Student: The target is subunit 8B of DNA-directed RNA polymerases II, IV and V from flowering plants: MVELLFEDIFTVTRLDPDGKKFDKVSRIEARSEQFDMYMQLDVNIELYPIHVGEKFTMVLSPTLNLDGTPDSGYFNPGQKKSLADKYEYVMHGKLYKISEESAGGPNVKVEIYVSFGGLLMMLKGDPSNAANFELDQRLFLLMRKV

The starting design is an 88-residue minibinder: MLTYNLKKASEELNKKYKASELAEDEDHPSFLRVSVKLGNRIFILSFDDIEEAEGFNSVIKVNGKNYRISYGKDEEGDPVLIVEELEQ

Backbone model:
């Protein structure tokens, strides 16, 4: 059973939207194709250069095991594949905040906040696309350029 | 075969990369973080504390070779992540 928390293709629309620049990290602003999610994400651009207009697949998963099982801590001699094998850039972190953006109207949006050891993600969109996120859960972010 | 000291790597990363405004939230964790690069694959791993890091063990494949990333201690007793190539 595969239990991906999220999967879509994002297009980078802006870098460093607040105008502040750091030597090794950029905050990217991106929007996804299938679920129309808005994202801000801190990326280690020293290791993984990324530019406006680039597209990338992004996956959020609680485990790197392709069958969806938790990482067990046991070495299995026949096990040779992980979810990370298909991606270029992997961050492991913690979902630390879930909030709703609304004034009580019908256009409620959910905001999901994850910290990857201080590199932050905010993912915003329709609540139906965020039903499986839980506060304090650990998860991986995996990216590859399209 | 490769080891990454969890305390030193976290300190170096914090010095080199400023957290965004979202990181000003005191509830967000930022104390055990390491960057692991194997070929063109990049892993940024973080943990709330040593206890969580002690439970981390993952096998990945890079350029046809399998690697384990796991917790250990170096000769000085410091906490490290160990990256070791597994036999095929």
């Amino acid at each position: 059973m595969v239990e991906l928390l999220f999967e879509d293709i994002f297009t980078v629309t802006r870098l460093d939207p607040d105008g502040k620049k750091f030597d090794k990290v950029s905050r990217i602003e991106a929007r996804s194709e299938q679920f129309d999610m808005y994202m801000q994400l801190d990326v280690n651009i020293e290791l993984y250069p990324i530019h406006v207009g680039e597209k990338f697949t992004m996956v959020l998963s609680p485990t790197l095991n392709l069958d969806g099982t938790p990482d067990s801590g046991y070495f299995n001699p026949g096990q040779k594949k992980s979810l990370a094998d298909k991606y270029e850039y992997v961050m492991h972190g913690k979902l630390y905040k879930i909030s709703e953006e609304s004034a009580g109207g019908p256009n409620v949006k959910v905001e999901i906040y994850v910290s990857f050891g201080g590199l932050l993600m905010m993912l915003k969109g329709d609540p139906s696309n965020a039903a499986n996120f839980e506060l304090d859960q650990r998860l991986f972010l995996l990216m590859r350029k399209v | 075969m490769l080891t990454y000291n969890l305390k030193k790597a976290s300190e170096e990363l914090n010095k080199k990369y400023k957290a965004s405004e979202l990181a000003e939230d005191e509830d967000h964790p930022s104390f055990l973080r390491v960057s692991v690069k194997l070929g063109n694959r990049i892993f940024i791993l973080s943990f709330d504390d040593i206890e969580e890091a002690e439970g981390f063990n993952s096998v990945i494949k890079v350029n046809g070779k399998n690697y384990r990333i796991s917790y250990g201690k170096d000769e000085e007793g410091d906490p490290v992540l160990i990256v070791e190539e597994l036999e095929q």

How does it sit?

Tutor: All structures and binding effects here are predictions, with no binder made or tested. The binder's third strand pairs with the target strand around Val90 and His92. Binder Arg33 meets target Gly117, while binder Asp48 and Glu52 form salt bridges with target Arg138. This design is our initial reference.

Student: What does the mutation Y17H do? Tyr17, in the binder's first helix, rests on target Val25.

Tutor: The candidate ranks far higher and becomes the reference. His17 only grazes target Phe22, but binder Ile44 gains contact with target Leu47, and binder Ser46 with target Phe116. The smaller ring may let the binder settle differently.

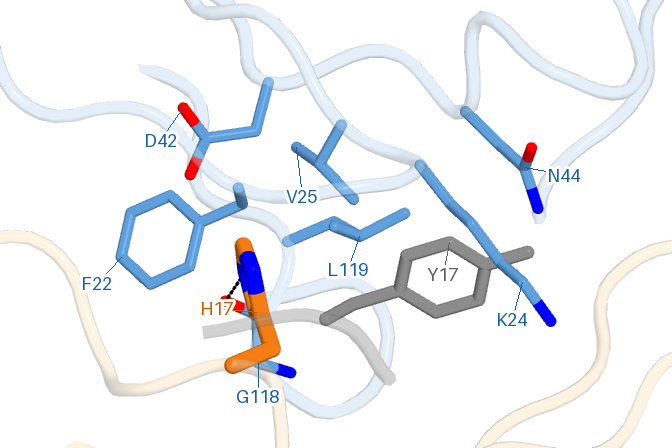
Y17H near target Phe22 and Val25, with the old side chain gray, the new one orange and target residues blue. The close-ups each come from a single predicted structure, whose polar contacts are dashed; only those that persist from model to model count as bonds in the text.

Student: And A23F? That binder loop alanine lies against target Tyr96.

Tutor: It is predicted to be strongly deleterious. Phe23 reaches target Arg27, Gln40, Leu120 and Met121, but binder Leu22 loses Gln40 and Leu120. The ring may simply displace its neighbor.

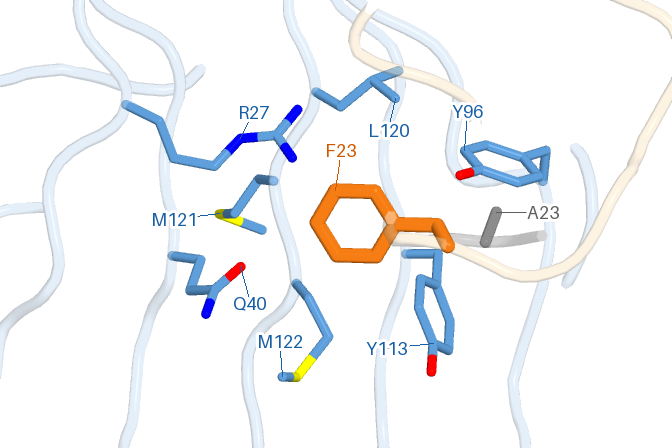
A23F with target Arg27, Gln40, Tyr96 and Leu120.

Student: Take K16R, A19E and R41K together. Binder Lys16 brushes target Phe22, Ala19 brushes target Gly118 and Leu120, and Arg41 hydrogen-bonds to the backbone of target Ala84 and Tyr87.

Tutor: This candidate scores below the reference. The pose shifts, Glu19 meets target Phe22, and Lys41 adds a bond to target Asp85. Binder Lys18 loses Phe22, but no single mutation can be blamed.

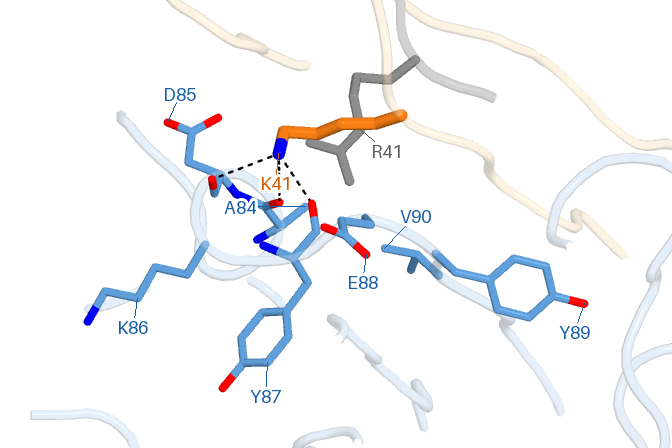
R41K beside target Ala84, Asp85 and Tyr87.

Student: What about K16R alone, given Lys16's faint contact with target Phe22?

Tutor: It is expected to reduce affinity. Arg16 forms salt bridges with target Asp16, Asp18 and Asp42, yet also approaches the positive target Arg27. The pose shifts and binder Asp25 loses its bridge to target Lys97, so the gains may cost too much elsewhere.

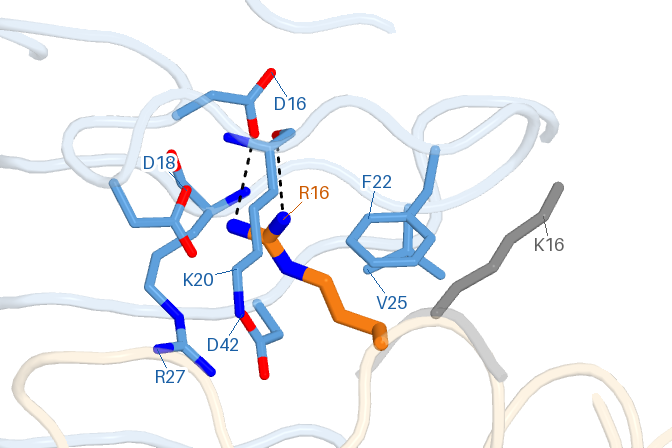
K16R near target Asp16, Asp18, Arg27 and Asp42, with the old binder overlaid on the new pose.

Student: In the binder's fourth strand, Lys61 lies along target Gln79, Lys80 and Lys81 and makes a backbone hydrogen bond to Ser82. How does K61P fare?

Tutor: It is predicted to be beneficial, and the reference now carries Y17H and K61P. Pro61 keeps those contacts and fits against Ser82 too. Removing a positive charge beside two target lysines may help, as may a stiffer backbone.

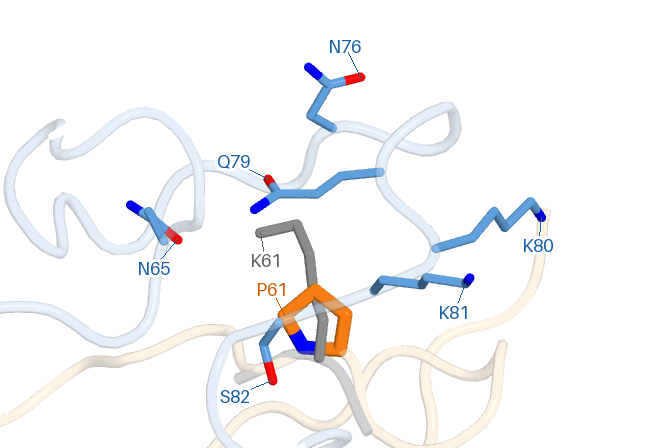
K61P along target Gln79, Lys80, Lys81 and Ser82.

Student: Binder Val59, on that strand, touches target Gly73 and Phe75. What of V59L?

Tutor: The candidate ranks lower. Leu59 retains Phe75 but loses Gly73. Valine, branched close to the backbone, probably suits this strand and its shallow contact better.

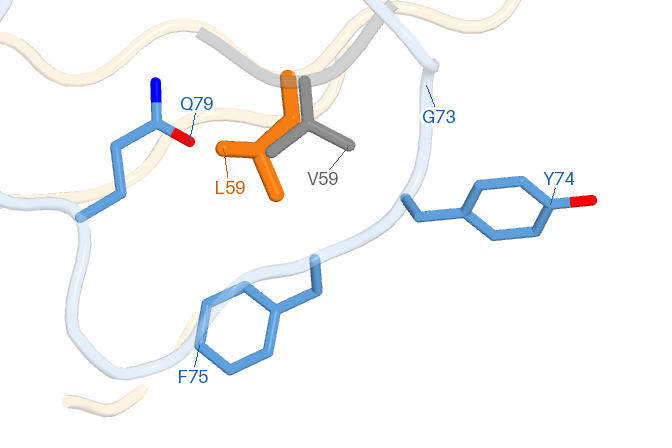
V59L near target Gly73 and Phe75.

Student: And I60L, where binder Ile60 contacts target Leu64?

Tutor: That scores far below the reference. Leu60 still meets Leu64, while binder Arg68 loses its bond to the backbone of target Gly73. Branching may matter again, though the contacts hardly explain so large a drop.

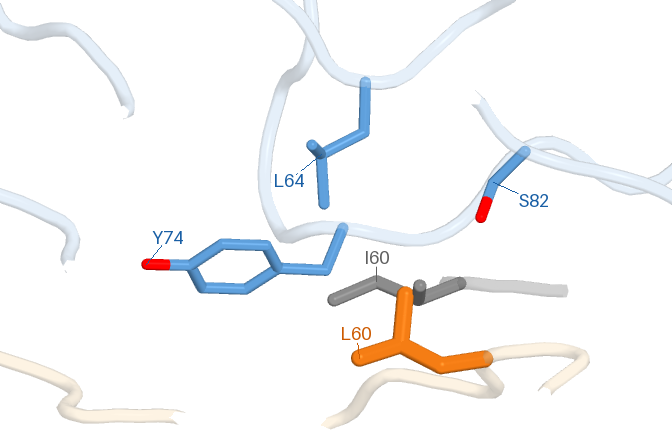
I60L beside target Leu64.

Student: Consider E21K, H28M and R33M. Binder Glu21 has no lasting partner, and His28 touches target Tyr96, Ser115 and Leu120. Arg33 lies against target Gly117 and Leu119, hydrogen-bonding to the glycine's backbone.

Tutor: Together they are expected to reduce affinity sharply. Lys21 skims target Arg27, Met28 loses Ser115, and Met33 loses both Leu119 and the hydrogen bond, which its side chain cannot donate. Any of the three could contribute.

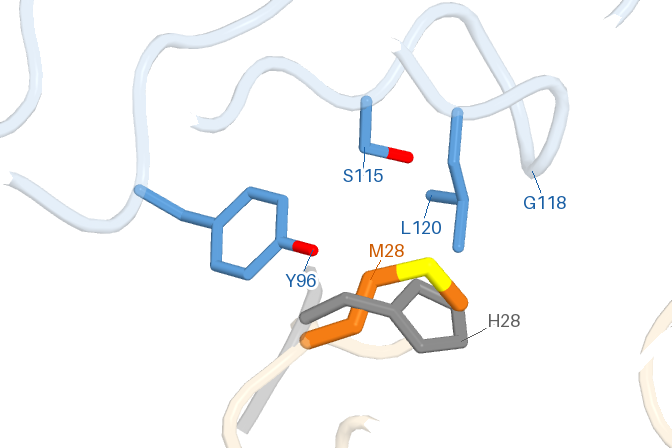
H28M among target Tyr96, Ser115 and Leu120.

Student: How about I42V, F47T and V62I? Binder Ile42 contacts target Leu47, while Phe47 and Val62 only graze target Arg138 and Asp85, respectively.

Tutor: This candidate ranks much lower. Val42 gains backbone bonds to target Glu88 and Val90, Thr47 has no stable partner, and Ile62 stays marginal. Binder Ser46 loses its backbone bond to target His92. Removing the phenylalanine might weaken the binder's own core, but that mutation isn't isolated.

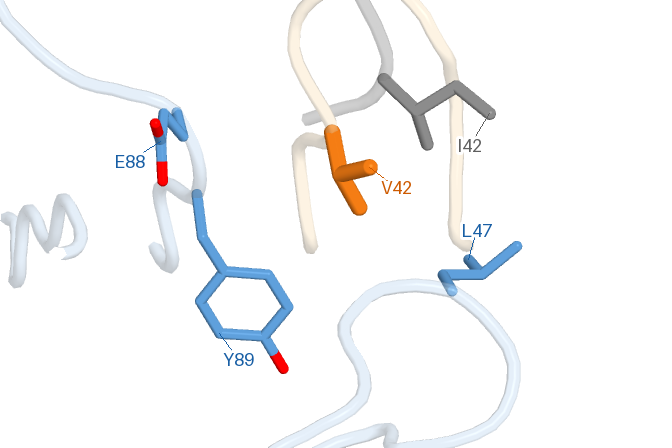
I42V with target Leu47, Glu88 and Tyr89.

Student: Binder Asn63, in a loop, bonds through its backbone to target Asp85. What does N63Q do?

Tutor: It is predicted to be deleterious. Gln63 keeps that bond, but binder Gly64 loses its backbone pairing with target Lys80. Asparagine often suits tight turns, so glutamine may alter the loop's shape.

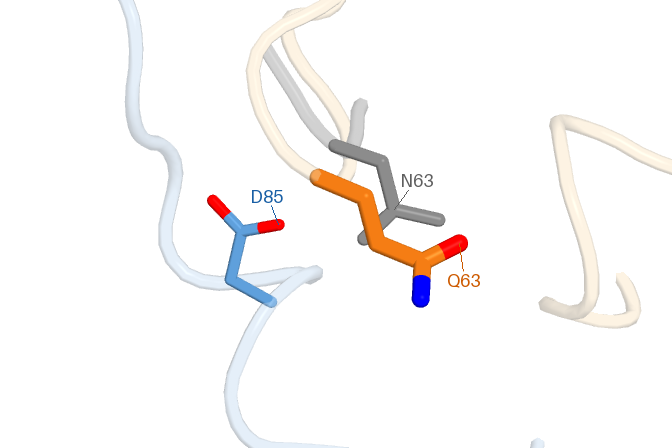
N63Q next to target Asp85.

Student: And R41N, at the binder arginine that bonds to the backbone of target Ala84 and Tyr87?

Tutor: It scores below the reference. Asn41 makes both bonds, but binder Ile44 loses target Leu47 and binder Ser46 loses its backbone bond to target His92. A short, neutral side chain may seat the strand differently.

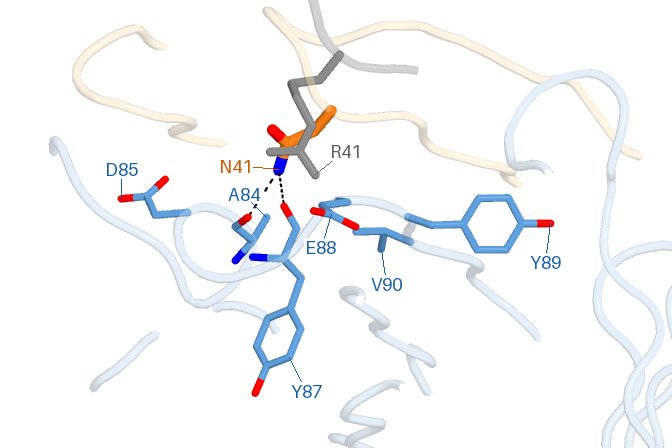
R41N near target Ala84 and Tyr87.

Student: Suppose K16R, A23F and S58Y come together. Binder Lys16 now sits near the like charge of target Lys24, Ala23 skims target Arg27, and Ser58 skims target Asp71 and Gly73.

Tutor: The combination is expected to enhance affinity, and all three join the reference. Arg16 just brushes target Asp23, while Phe23 covers target Arg27, Gln40, Leu120 and Met121. Tyr58 lies against target Asp71 and Ser72, and binder Val59 gains a backbone bond to Ser72. K16R and A23F each ranked lower alone, before Pro61, so either the tyrosine or the changed context may explain this.

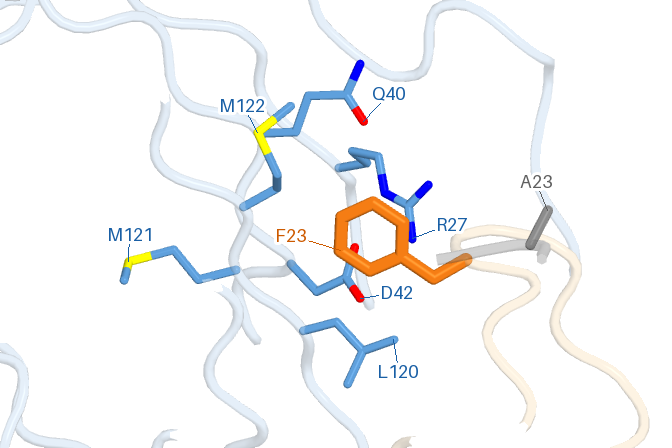
A23F against target Arg27, Gln40, Leu120 and Met121.

Student: What about F31E, R33P and N66L? Binder Phe31 has no consistent partner, and Arg33 holds target Gly117 and Leu119. Asn66 touches target Phe75 and bonds to the backbone of Gln79.

Tutor: The candidate ranks far lower. Its placement is too uncertain to describe new contacts. Proline in a strand or the loss of polar side chains could be responsible, as could the added charge.

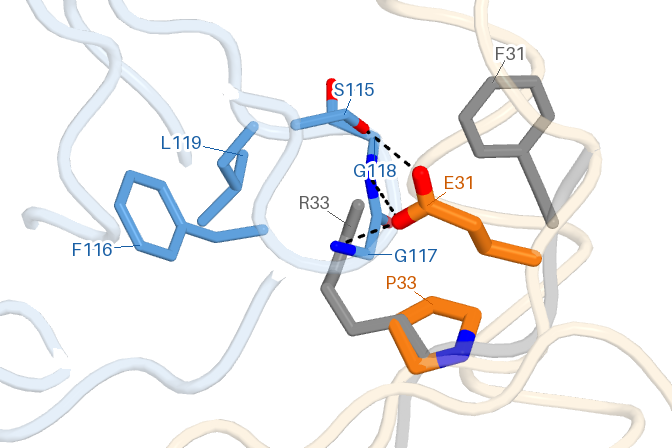
F31E and R33P with the target stretch from Ser115 to Leu119.

Student: And R41K by itself, replacing the arginine bonded to target Ala84 and Tyr87?

Tutor: It is predicted to be neutral, so the reference keeps arginine. Lys41 preserves both bonds and leans on Ala84. Given the asparagine result, length and positive charge seem to count here.

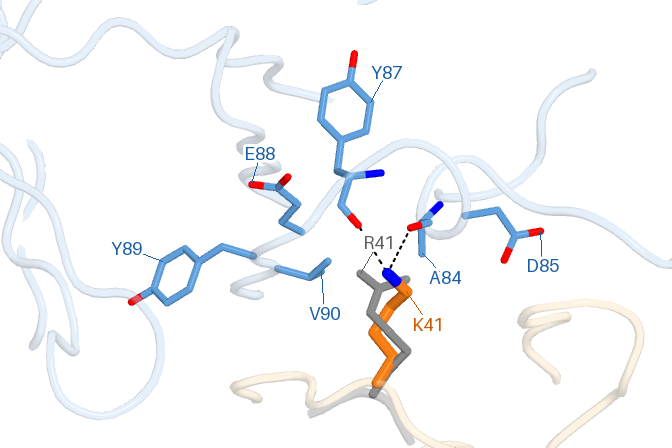
R41K near target Ala84 and Tyr87.

Student: Binder Leu45, in the third strand, makes only glancing contact with target His92. How does L45R fare?

Tutor: It scores well below the reference, by a large margin. Arg45 hydrogen-bonds to His92, but binder Phe43, Ile44 and Ser46 lose target Ala84, Leu47 and Phe116, respectively. A long, charged side chain probably disturbs the strand's fit.

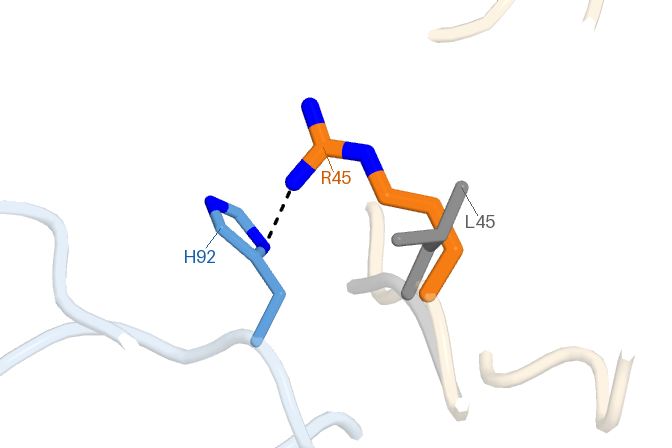
L45R beside target His92.

Student: Take L13V, I44F and N66Q. Binder Leu13 grazes target Gly117. Ile44 contacts target Leu47, Tyr89 and Met91 and pairs with Val90 and His92, while Asn66 meets target Phe75 and Gln79.

Tutor: They are predicted to be strongly deleterious. Val13 remains peripheral, and Gln66 adds a bond to target Asn76. Phe44 keeps the pairing and Met91, but trades Leu47 and Tyr89 for target Phe116 and Leu119. The ring may fit poorly, though the effects can't be separated.

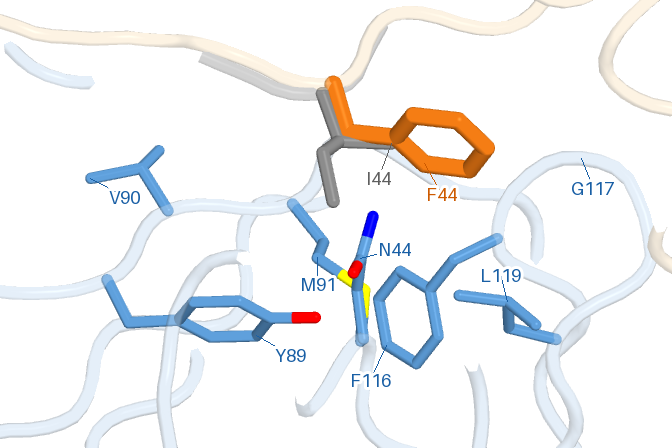
I44F among target Tyr89, Met91, Phe116 and Leu119.

Student: What does R33P do alone, given Arg33's hold on target Gly117 and Leu119?

Tutor: It is expected to reduce affinity greatly. Pro33 still touches Gly117, but the hydrogen bond and the Leu119 contact disappear, as with methionine. Proline may also distort the strand. This mutation could account for much of the drop seen with F31E and N66L.

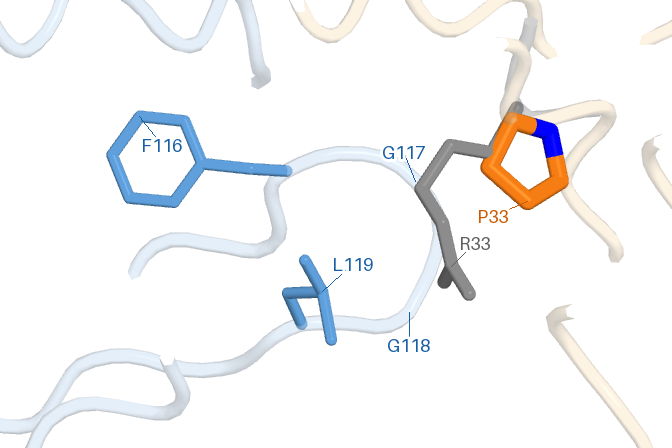
R33P near target Gly117 and Leu119.

Student: Which design comes out best overall?

Tutor: The one carrying K16R, Y17H, A23F, S58Y and K61P, which ranks far higher than the start and has a confidently predicted interface: MLTYNLKKASEELNKRHKASELFEDEDHPSFLRVSVKLGNRIFILSFDDIEEAEGFNYVIPVNGKNYRISYGKDEEGDPVLIVEELEQ

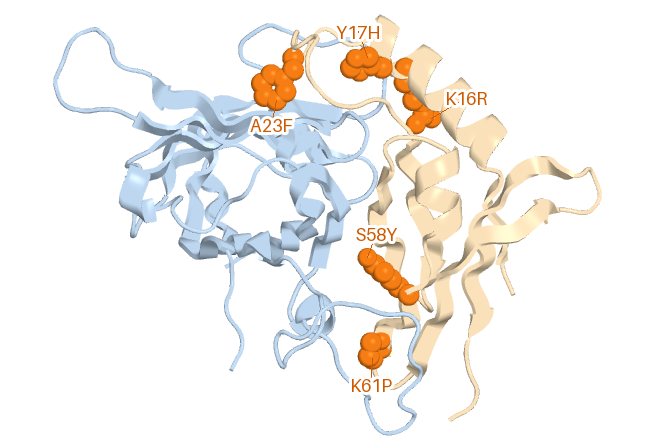
The final complex, with the target pale blue, the binder pale orange and side chains differing from the start as orange spheres.

Student: So what does this target want from a binder?

Tutor: The predictions favor a strand paired with target Val90 and His92, with hydrophobic binder residues from Ile42 to Leu45. Around it, they favor Arg33 reaching target Gly117, and arginine or lysine at binder position 41. Binder Asp48 and Glu52 supply negative charge for target Arg138, though neither is varied.

Along the target loop from Asp71 to Ser82, they favor branched Val59, then Pro61, with Ile60 against target Leu64 and Asn63 in the adjoining binder loop. Histidine is preferred to tyrosine at binder position 17, while Arg16, Phe23 and Tyr58 are supported only as a set.

They argue against proline at binder position 33, arginine at 45, asparagine at 41 and leucine at 59 or 60. They also warn against adding a salt bridge or hydrogen bond at the expense of the surrounding fit.